Mutating a minibinder against a Streptomycetaceae carrier domain

The binder covered a mostly helical surface of a carrier domain-containing protein from Streptomycetaceae, where exposed hydrophobic side chains lay among glutamates and neutral polar residues. All structures and binding effects described here were computed, and none was measured.

Target sequence: MTEDEIRAAVREVALEILELEPEELADEADLEDLGGDSIMRLELVSALQQRLGVRYTVDDEVRINSVKSAVEITQNVLAS

Starting binder, 65 residues: HRMSLARINSMLPKVVERLKELPRGDRERFIEDVIEYFKRPGGLSDEEAEAYRRLLYEAMAEIEQ

Predicted structure:
């Protein structure tokens, strides 16, 4: 998958779970500041694993706190 | 915007994985937080929530054996 395809998938999932309009979700924004809590982050991680066919470690999960970090972590997982 | 059974059920493997990772003293609170999340609009009824709660407590008991 390209970076743009990963970003689109991450953004789609995050927008649905956080119930945001596209313009409300800046890629660098901390998802907790946008209304995401720890259980909502768990849903995000679960959804990304299913849609992208990836498996995150615990260390990966704790580093996913924005669209930007989710894309970066996912690229690293898919490259390995 | 709405929670759904599909979303809830898709989370269950990750919820169980997290239960295994948590210290024993944190597990019951985590289960209750998850159940409350599942009860958001469109999600579980009170009756459905009770069934999922028992499922998660049974999973916790298996982990703690």
């Amino acid at each position: 998958m390209t970076e743009d395809e990963i970003r689109a998938a991450v953004r789609e999932v995050a927008l649905e779970i956080l119930e945001l309009e596209p313009e409300e979700l800046a890629d660098e924004a901390d998802l907790e500041d946008l209304g995401g809590d720890s259980i909502m982050r768990l849903e995000l991680v679960s959804a990304l694993q299913q849609r992208l066919g990836v498996r995150y470690t615990v260390d990966d999960e704790v580093r996913i706190n924005s669209v930007k970090s989710a894309v970066e972590i996912t690229q690293n997982v898919l490259a390995s | 915007h709405r929670m759904s059974l599909a979303r809830i059920n898709s989370m269950l493997p990750k919820v169980v994985e997290r239960l295994k990772e948590l210290p024993r003293g944190d597990r019951e609170r985590f289960i209750e937080d998850v159940i409350e999340y599942f009860k958001r609009p469109g999600g579980l009824s009170d009756e459905e929530a009770e069934a999922y709660r028992r499922l998660l407590y049974e999973a916790m008991a298996e982990i703690e054996q």

The binder's first helix ran across the target's Leu42, Glu43, Ser46, Val58 and Glu61, while its second met the target's Ile39 and Met40. Each trial mutated the binder's parent sequence, meaning the best design up to that point.

Trial 1. Helix 2 received phenylalanine in place of Asp33 and arginine in place of Tyr37. Both old residues had rested on the target's Ile39, and the tyrosine had also contacted its Met40 and hydrogen-bonded to its Glu43. The pair probably left the binder holding the target far less tightly. The modelled pose changed, with Phe33 on the target's Leu42, Glu61 and Val62, and Arg37 against its Ser38, near the like-charged Arg41. Losing the tyrosine's combination of ring and hydroxyl may have unseated the helix.

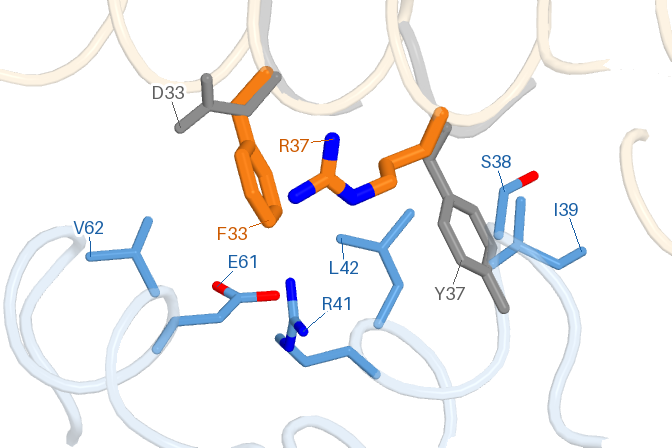
Arg37 and Phe33 near the target's Ser38, Arg41, Leu42 and Glu61, with the old binder overlaid on the new pose (old side chains gray, new ones orange, target residues blue). Here and below, any dashes link polar atoms that lie close in one sampled model; some don't hold up in repeat predictions, and the text doesn't count them.

Trial 2. Phenylalanine went in place of Met3, a loop residue that grazed the target's Glu43, and lysine in place of Arg7, which formed a salt bridge to it from helix 1. Predicted target engagement was greatly reduced relative to the parent sequence. No reliable binding arrangement emerged, so contacts could not explain the loss or assign it to either mutation.

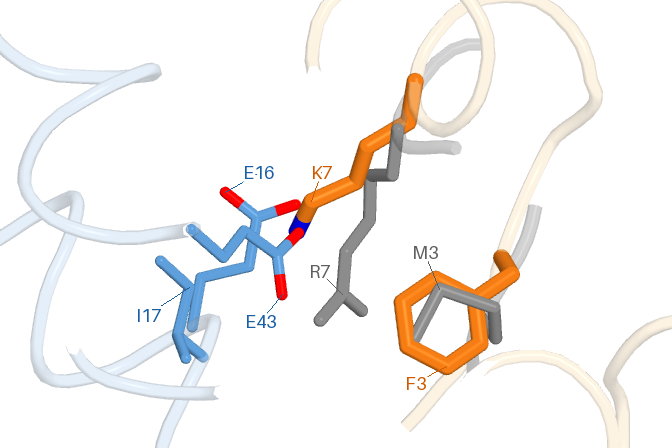
Lys7 and Phe3 laid onto the earlier pose, by the target's Glu16, Ile17 and Glu43.

Trial 3. The mutation was lysine in place of Pro41, a helix 2 residue without lasting target contact. Its predicted effect on binding was positive, and it was carried forward. Lys41 formed a salt bridge with the target's Glu43 and a hydrogen bond to the backbone of its Ile17. The binder's Arg7 also reached the target's Glu16, although Ser10 lost its backbone hydrogen bonds. Positive charge may have suited this acidic patch, but removing proline, which constrains the backbone, could have mattered as much.

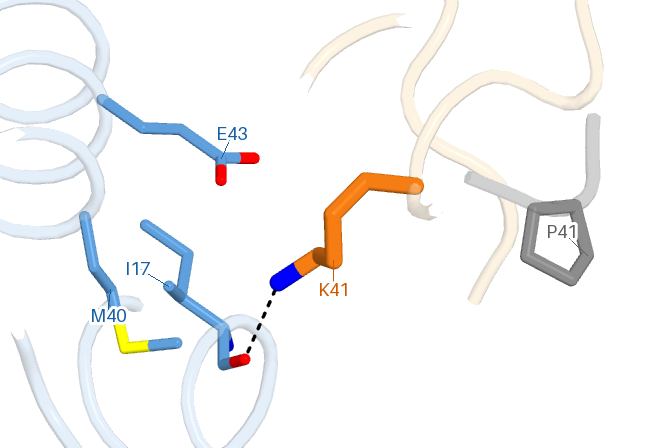
Lysine in place of Pro41 near the target's Ile17, Met40 and Glu43, with the old binder overlaid on the new pose.

Trial 4. Leucine was put in place of both Met11, which lay against the target's Leu42 and Glu43, and Tyr37, which spanned its Ile39, Met40 and Glu43. With these introduced, the predicted complex was much weaker, and no trustworthy pose was found. Leucine offers neither methionine's flexible reach nor tyrosine's hydroxyl, so hydrophobicity alone was apparently insufficient at one or both sites.

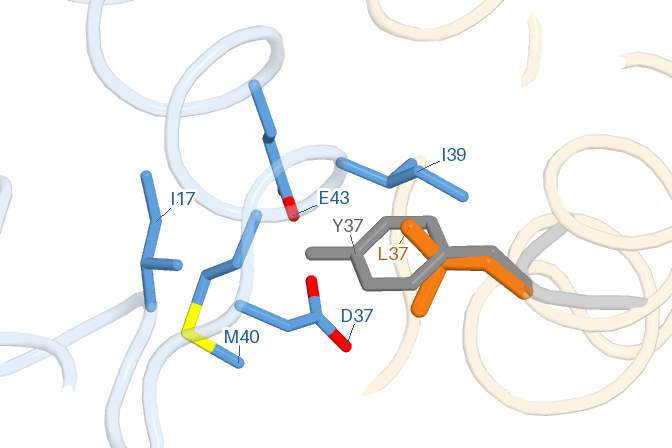
Leucine in place of Tyr37, laid onto the earlier pose beside the target's Ile39, Met40 and Glu43.

Trial 5. Helix 1 took leucine in place of Ser10, which had only brushed the target's Ser46 and Gln50. This produced essentially unaltered predicted binding, and the serine stayed. Leu10 settled against the target's Gln50, but a hydrophobic side chain probably gained little from so polar a partner.

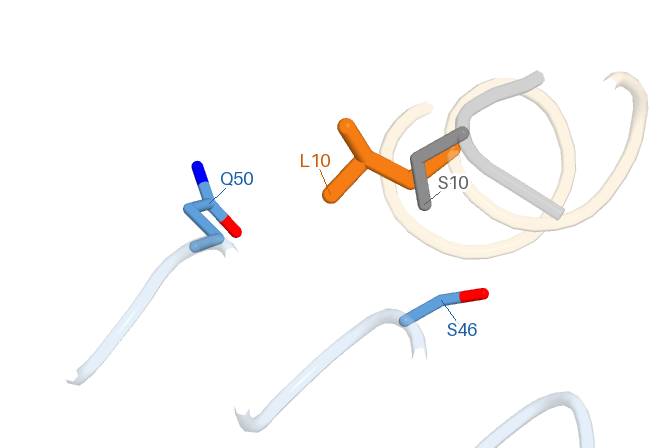
Leucine in place of Ser10, with the target's Ser46 and Gln50.

Trial 6. Three mutations came together: asparagine in place of Ser10, valine in place of Lys14 and glutamate in place of Asp33. The lysine had bonded to the target's Gln49, Glu61 and Tyr56 backbone, while the serine lightly touched its Ser46 and Gln50, and the aspartate its Ile39. I read the prediction as a loss for binding. Asn10 hydrogen-bonded to the target's Ser46 and Gln50, Val14 met its Leu42 and Ser46, and Glu33 leaned on its Ile39. The binder's Lys41 lost its salt bridge. Pressing a longer acid against a hydrophobic residue may have been costly, though no mutation was isolated.

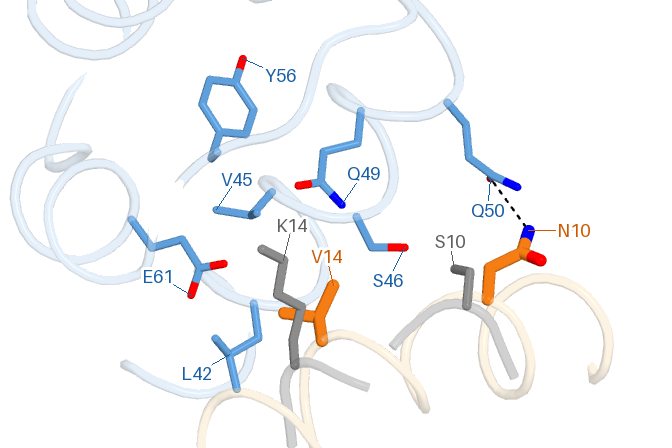
Val14 and Asn10 among the target's Leu42, Ser46, Gln49, Gln50 and Glu61.

Trial 7. Tryptophan was tried in place of Lys41, which had bonded to the target's Glu43 and Ile17 backbone. It probably left the binder holding on about as tightly, and was not kept. Trp41 only skimmed the target's Glu19, while the binder's His1 picked up contacts with the target's Ile17 and Glu19. Either these compensated, or the gain in trial 3 owed more to removing proline than to adding charge.

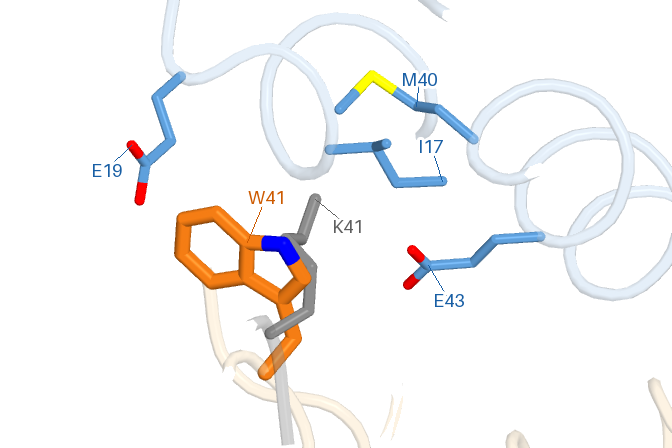
Tryptophan in place of Lys41, near the target's Ile17, Glu19 and Glu43.

Trial 8. Helix 1 received glutamine in place of Arg7, aspartate in place of Glu17 and lysine in place of Arg18. Arg7 had formed salt bridges with the target's Glu16 and Glu43, Glu17 had touched its Val58 near the like-charged Glu61, and Arg18 had no stable partner. Predicted engagement was comparable to that of the parent sequence, which was retained. None of the new residues held a contact, although the binder's Ser10 hydrogen-bonded to the target's Ser46. The arginine's bridges seemed dispensable, perhaps because water competes well for exposed charges.

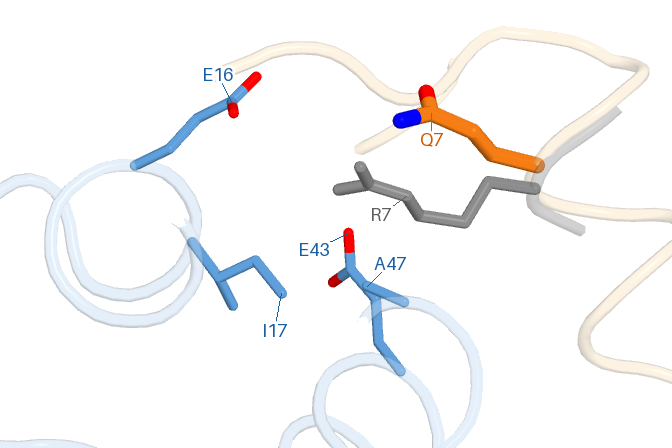
Glutamine in place of Arg7, with the target's Glu16, Glu43 and Ala47.

Trial 9. Methionine alone went in place of Arg7, which had touched the target's Ala47 as well as bridging its Glu16 and Glu43. The predicted effect on binding was neutral, and the parent sequence stood. Met7 lay along the target's Glu43, Ser46 and Ala47, and the binder's His1 gained a hydrogen bond to that glutamate. Position 7 apparently did not need a charge.

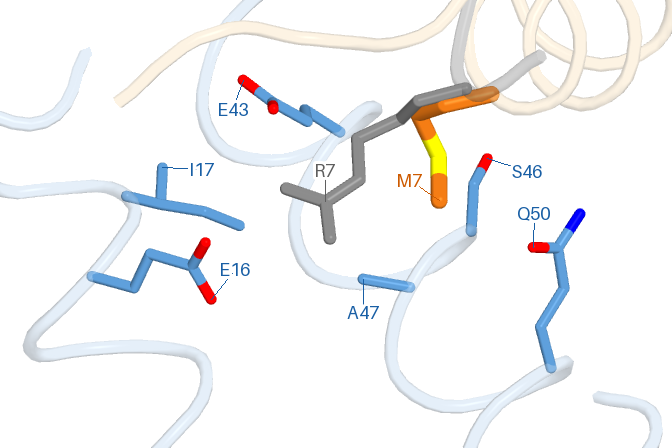
Methionine in place of Arg7, beside the target's Glu43, Ser46 and Ala47.

Trial 10. This variant combined glutamine in place of Arg7, valine in place of Lys14 and leucine in place of Phe30. The two basic residues had paired with the target's Glu16, Glu43 and Glu61, while Phe30, in helix 2, grazed its Ile39 and Leu42. With all three introduced, the modelled complex was tighter, and this became the parent sequence. Val14 nestled against the target's Leu42, Val45 and Ser46, whereas Gln7 and Leu30 made only slight contact. The binder's His1 gained hydrogen bonds and Lys41 lost its bonds. Valine plausibly suited this largely hydrophobic patch, but it had also been present in trial 6, so its companions evidently mattered.

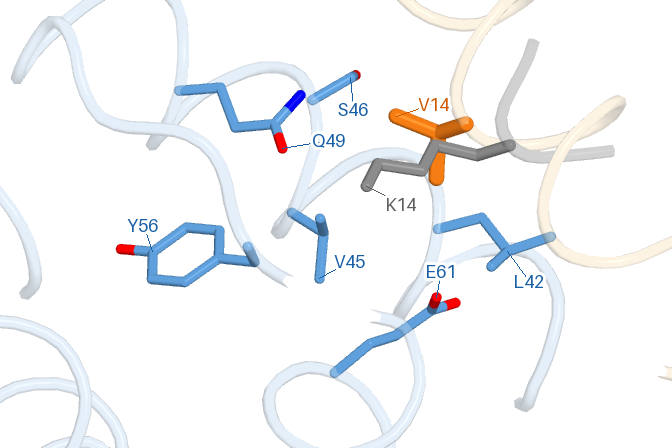
Valine in place of Lys14, among the target's Leu42, Val45, Ser46 and Glu61.

Trial 11. Lysine went in place of Glu21, which rested on the target's Val58 from helix 1, and valine in place of Leu30, which brushed its Ile39 and Leu42. The pair produced weaker predicted binding and was dropped. Lys21 still met the target's Val58, but Val30 no longer reached its Leu42. Valine is short and a poor helix former, so it may have loosened the binder's packing, though the lysine could also have been responsible.

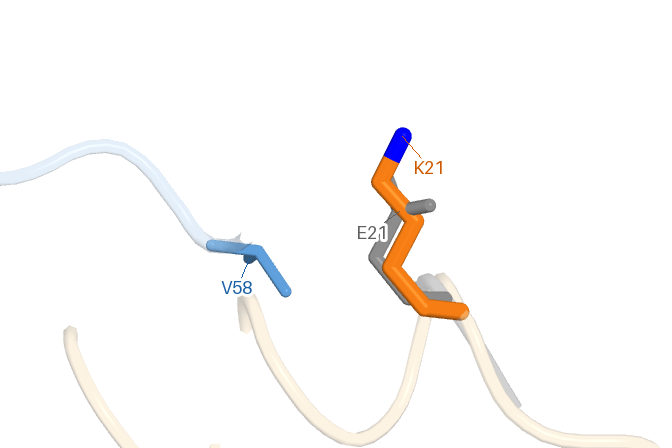
Lysine in place of Glu21, next to the target's Val58.

Trial 12. Asparagine was put in place of Ser10, then lying against the target's Gln50, and alanine in place of Glu21, against its Val58. I took the computed result as a gain for binding, and both mutations were carried forward. Both contacts persisted, and the backbone of Asn10 added a hydrogen bond to the target's Ser46. Alanine favors helices and removed a charge beside a hydrophobic residue, which may have helped, but the two contributions could not be separated.

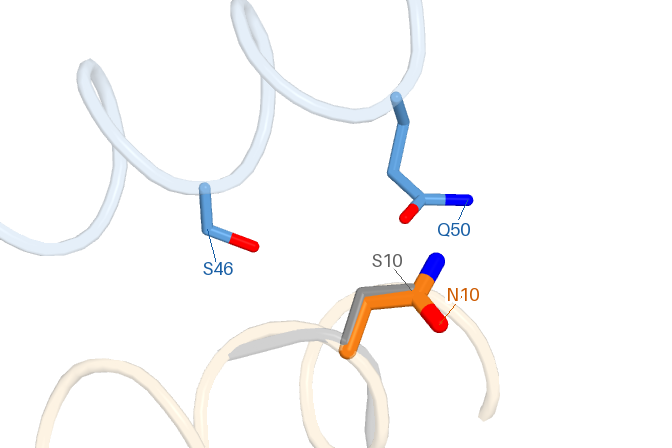
Asparagine in place of Ser10, with the target's Ser46 and Gln50.

Trial 13. The mutations were histidine in place of Glu17, which just reached the target's Val58, and valine in place of Ala21, which sat on it. They probably left binding about as tight, and neither was adopted. Both new residues touched the target's Val58, and His17 hydrogen-bonded to its Glu61. Extra contact at this edge of the interface seemed to be worth little.

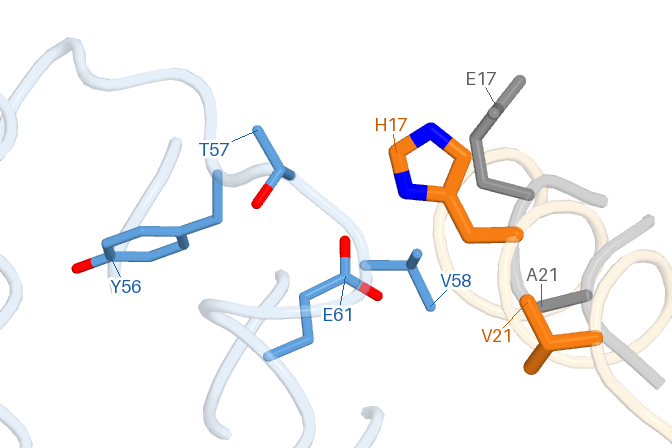
His17 and Val21 near the target's Val58 and Glu61.

Trial 14. Helix 3 took glutamine in place of Glu48, which had no persistent target contact. Predicted engagement was comparable to that of the unchanged parent sequence, which stayed. Gln48 found no partner either, and was presumably too distant for the lost charge to matter.

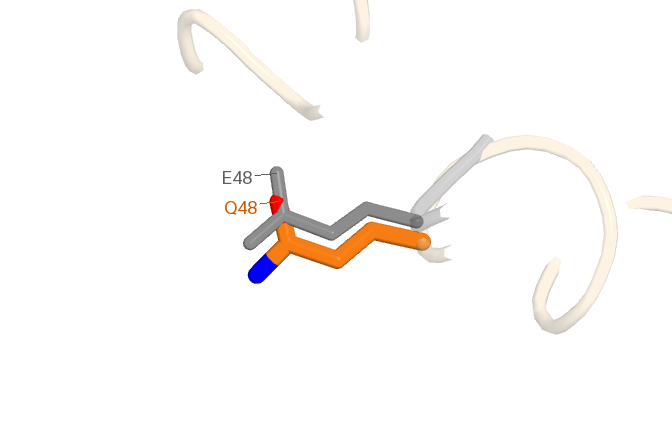
Glutamine in place of Glu48, with no target residue close enough to draw.

Trial 15. Asparagine went in place of His1 and threonine in place of Arg40. The terminal histidine had touched the target's Glu16 and Ile17 and hydrogen-bonded to its Glu19 and Glu43, while the helix 2 arginine skimmed its Asp37. The predicted effect was neutral, and the variant was set aside. Neither new residue held the target, but the binder's Lys41 formed a salt bridge with the target's Glu19. That may have compensated, or the terminal contacts may have contributed little.

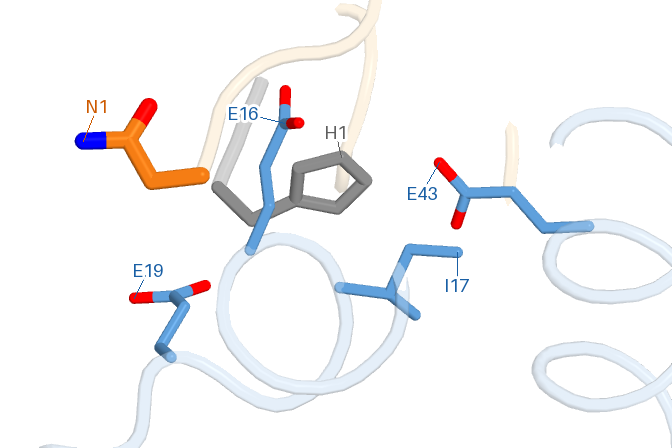
Asparagine in place of His1, near the target's Glu16, Ile17, Glu19 and Glu43.

Trial 16. Asparagine in place of His1 returned, with arginine in place of Glu17 and phenylalanine in place of Arg18. The histidine had lain by the target's Glu19 and Glu43; the other two grazed its Val58, and Arg18 also its Glu61. With these introduced, the predicted complex was weaker, and the parent sequence remained. Asn1 held no contact, Arg17 bonded to the target's Gln49 and Glu61, and Phe18 lay on its Leu42, Val58 and Val62. These favorable-looking contacts did not explain the loss.

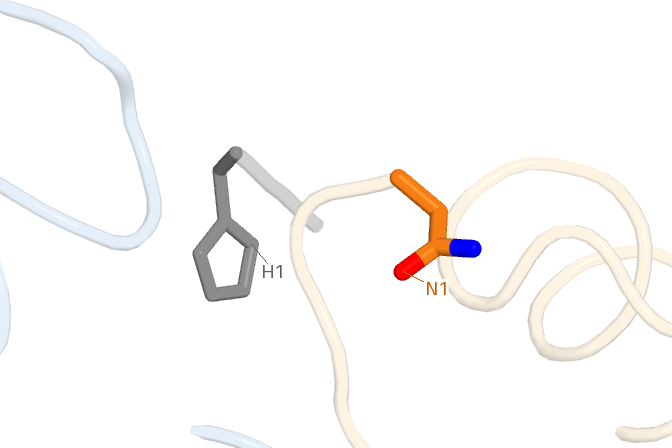
Asparagine in place of His1, with the old binder overlaid on the new pose and no target residue near enough to draw.

Trial 17. Arginine alone was put in place of Glu17, at the fringe of the target's Val58. It produced roughly unaltered predicted binding and was not kept. Arg17 formed a salt bridge with the target's Glu61 and hydrogen bonds to its Gln49 and Tyr56 backbone, but the target's nearby Arg55 may have offset them by repulsion. With trial 15, this pointed to Phe18, or the combination, as the likely cost in trial 16.

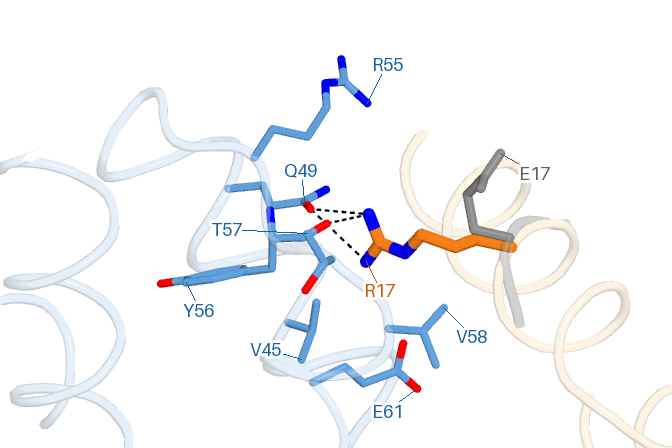
Arginine in place of Glu17, among the target's Gln49, Arg55, Tyr56, Val58 and Glu61.

Trial 18. Glutamine went in place of Ala21, on the target's Val58, and asparagine in place of Tyr37, on its Ile39, Met40 and Glu43. I read the prediction as a large loss for binding, and no dependable pose was obtained. Asparagine can hydrogen-bond but lacks the ring's reach and surface. Given trials 1 and 4, losing the tyrosine was the likelier cause.

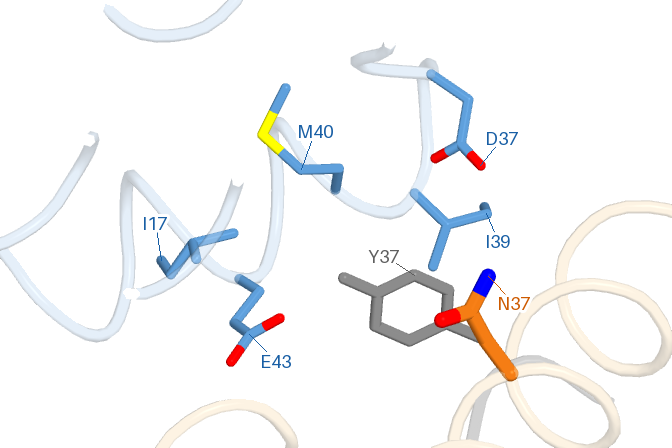
Asparagine in place of Tyr37, laid onto the earlier pose by the target's Ile39, Met40 and Glu43.

Trial 19. Serine was tried in place of His1, hydrogen-bonded to the target's Glu19 and Glu43, with tyrosine in place of Asp33, which touched its Ile39. The pair probably left the binder holding the target less tightly, and was discarded. Ser1 hydrogen-bonded to the target's Glu19 and Glu16 backbone, and Tyr33 stayed on its Ile39. The contacts offered no clear cause, but since His1 had been replaceable in trial 15, suspicion fell on position 33.

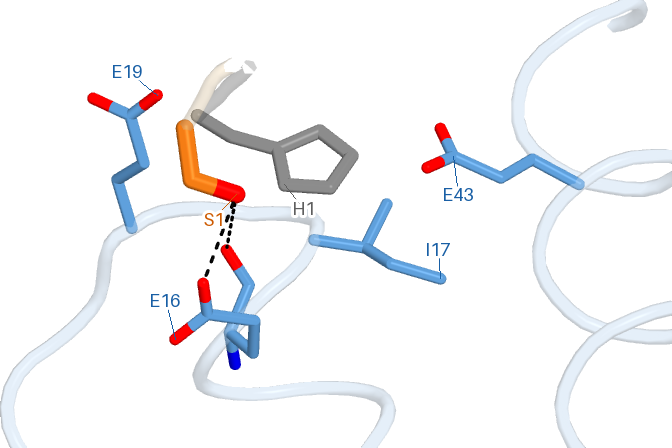
Serine in place of His1, with the target's Glu16, Ile17, Glu19 and Glu43.

The best design was that of trial 12, which had a confidently modelled interface and was predicted to bind far better than the start. It carried Gln7, Asn10, Val14, Ala21, Leu30 and Lys41.

Final sequence: HRMSLAQINNMLPVVVERLKALPRGDRERLIEDVIEYFKRKGGLSDEEAEAYRRLLYEAMAEIEQ

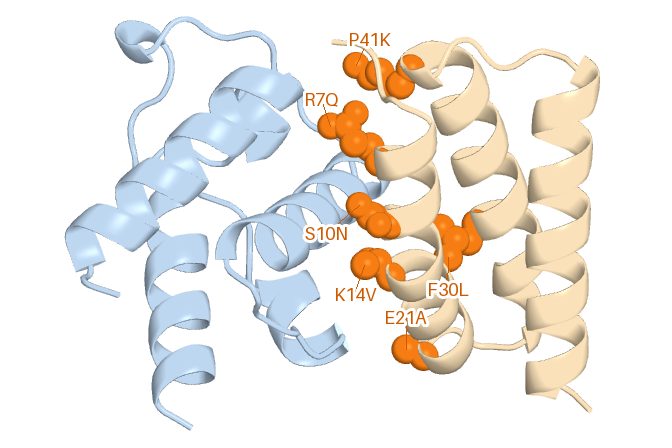
The final complex, with the target pale blue, the binder pale orange and side chains that differ from the start as orange spheres.

The predictions favored a binder that covered the target's exposed hydrophobic residues with well-fitting side chains. On helix 2, that meant Tyr37, with its ring on the target's Ile39 and Met40 and a hydrogen bond to its Glu43, while the binder's Asp33 and Val34 also met that isoleucine. On helix 1, it meant flexible Met11 and compact Val14 over the target's Leu42, Val45 and Ser46 patch, polar Asn10 by its Ser46 and Gln50, and small Ala21 on its Val58. Lysine or tryptophan appeared preferable to proline at binder position 41.

The predictions argued against replacing the binder's Tyr37 or enlarging Asp33, since every such variant lost ground, although neither was mutated alone. Phe18 and Val30 in the binder were more tentative things to avoid. Salt bridges from positions 7 and 17 brought no clear predicted advantage, despite the target's many glutamates.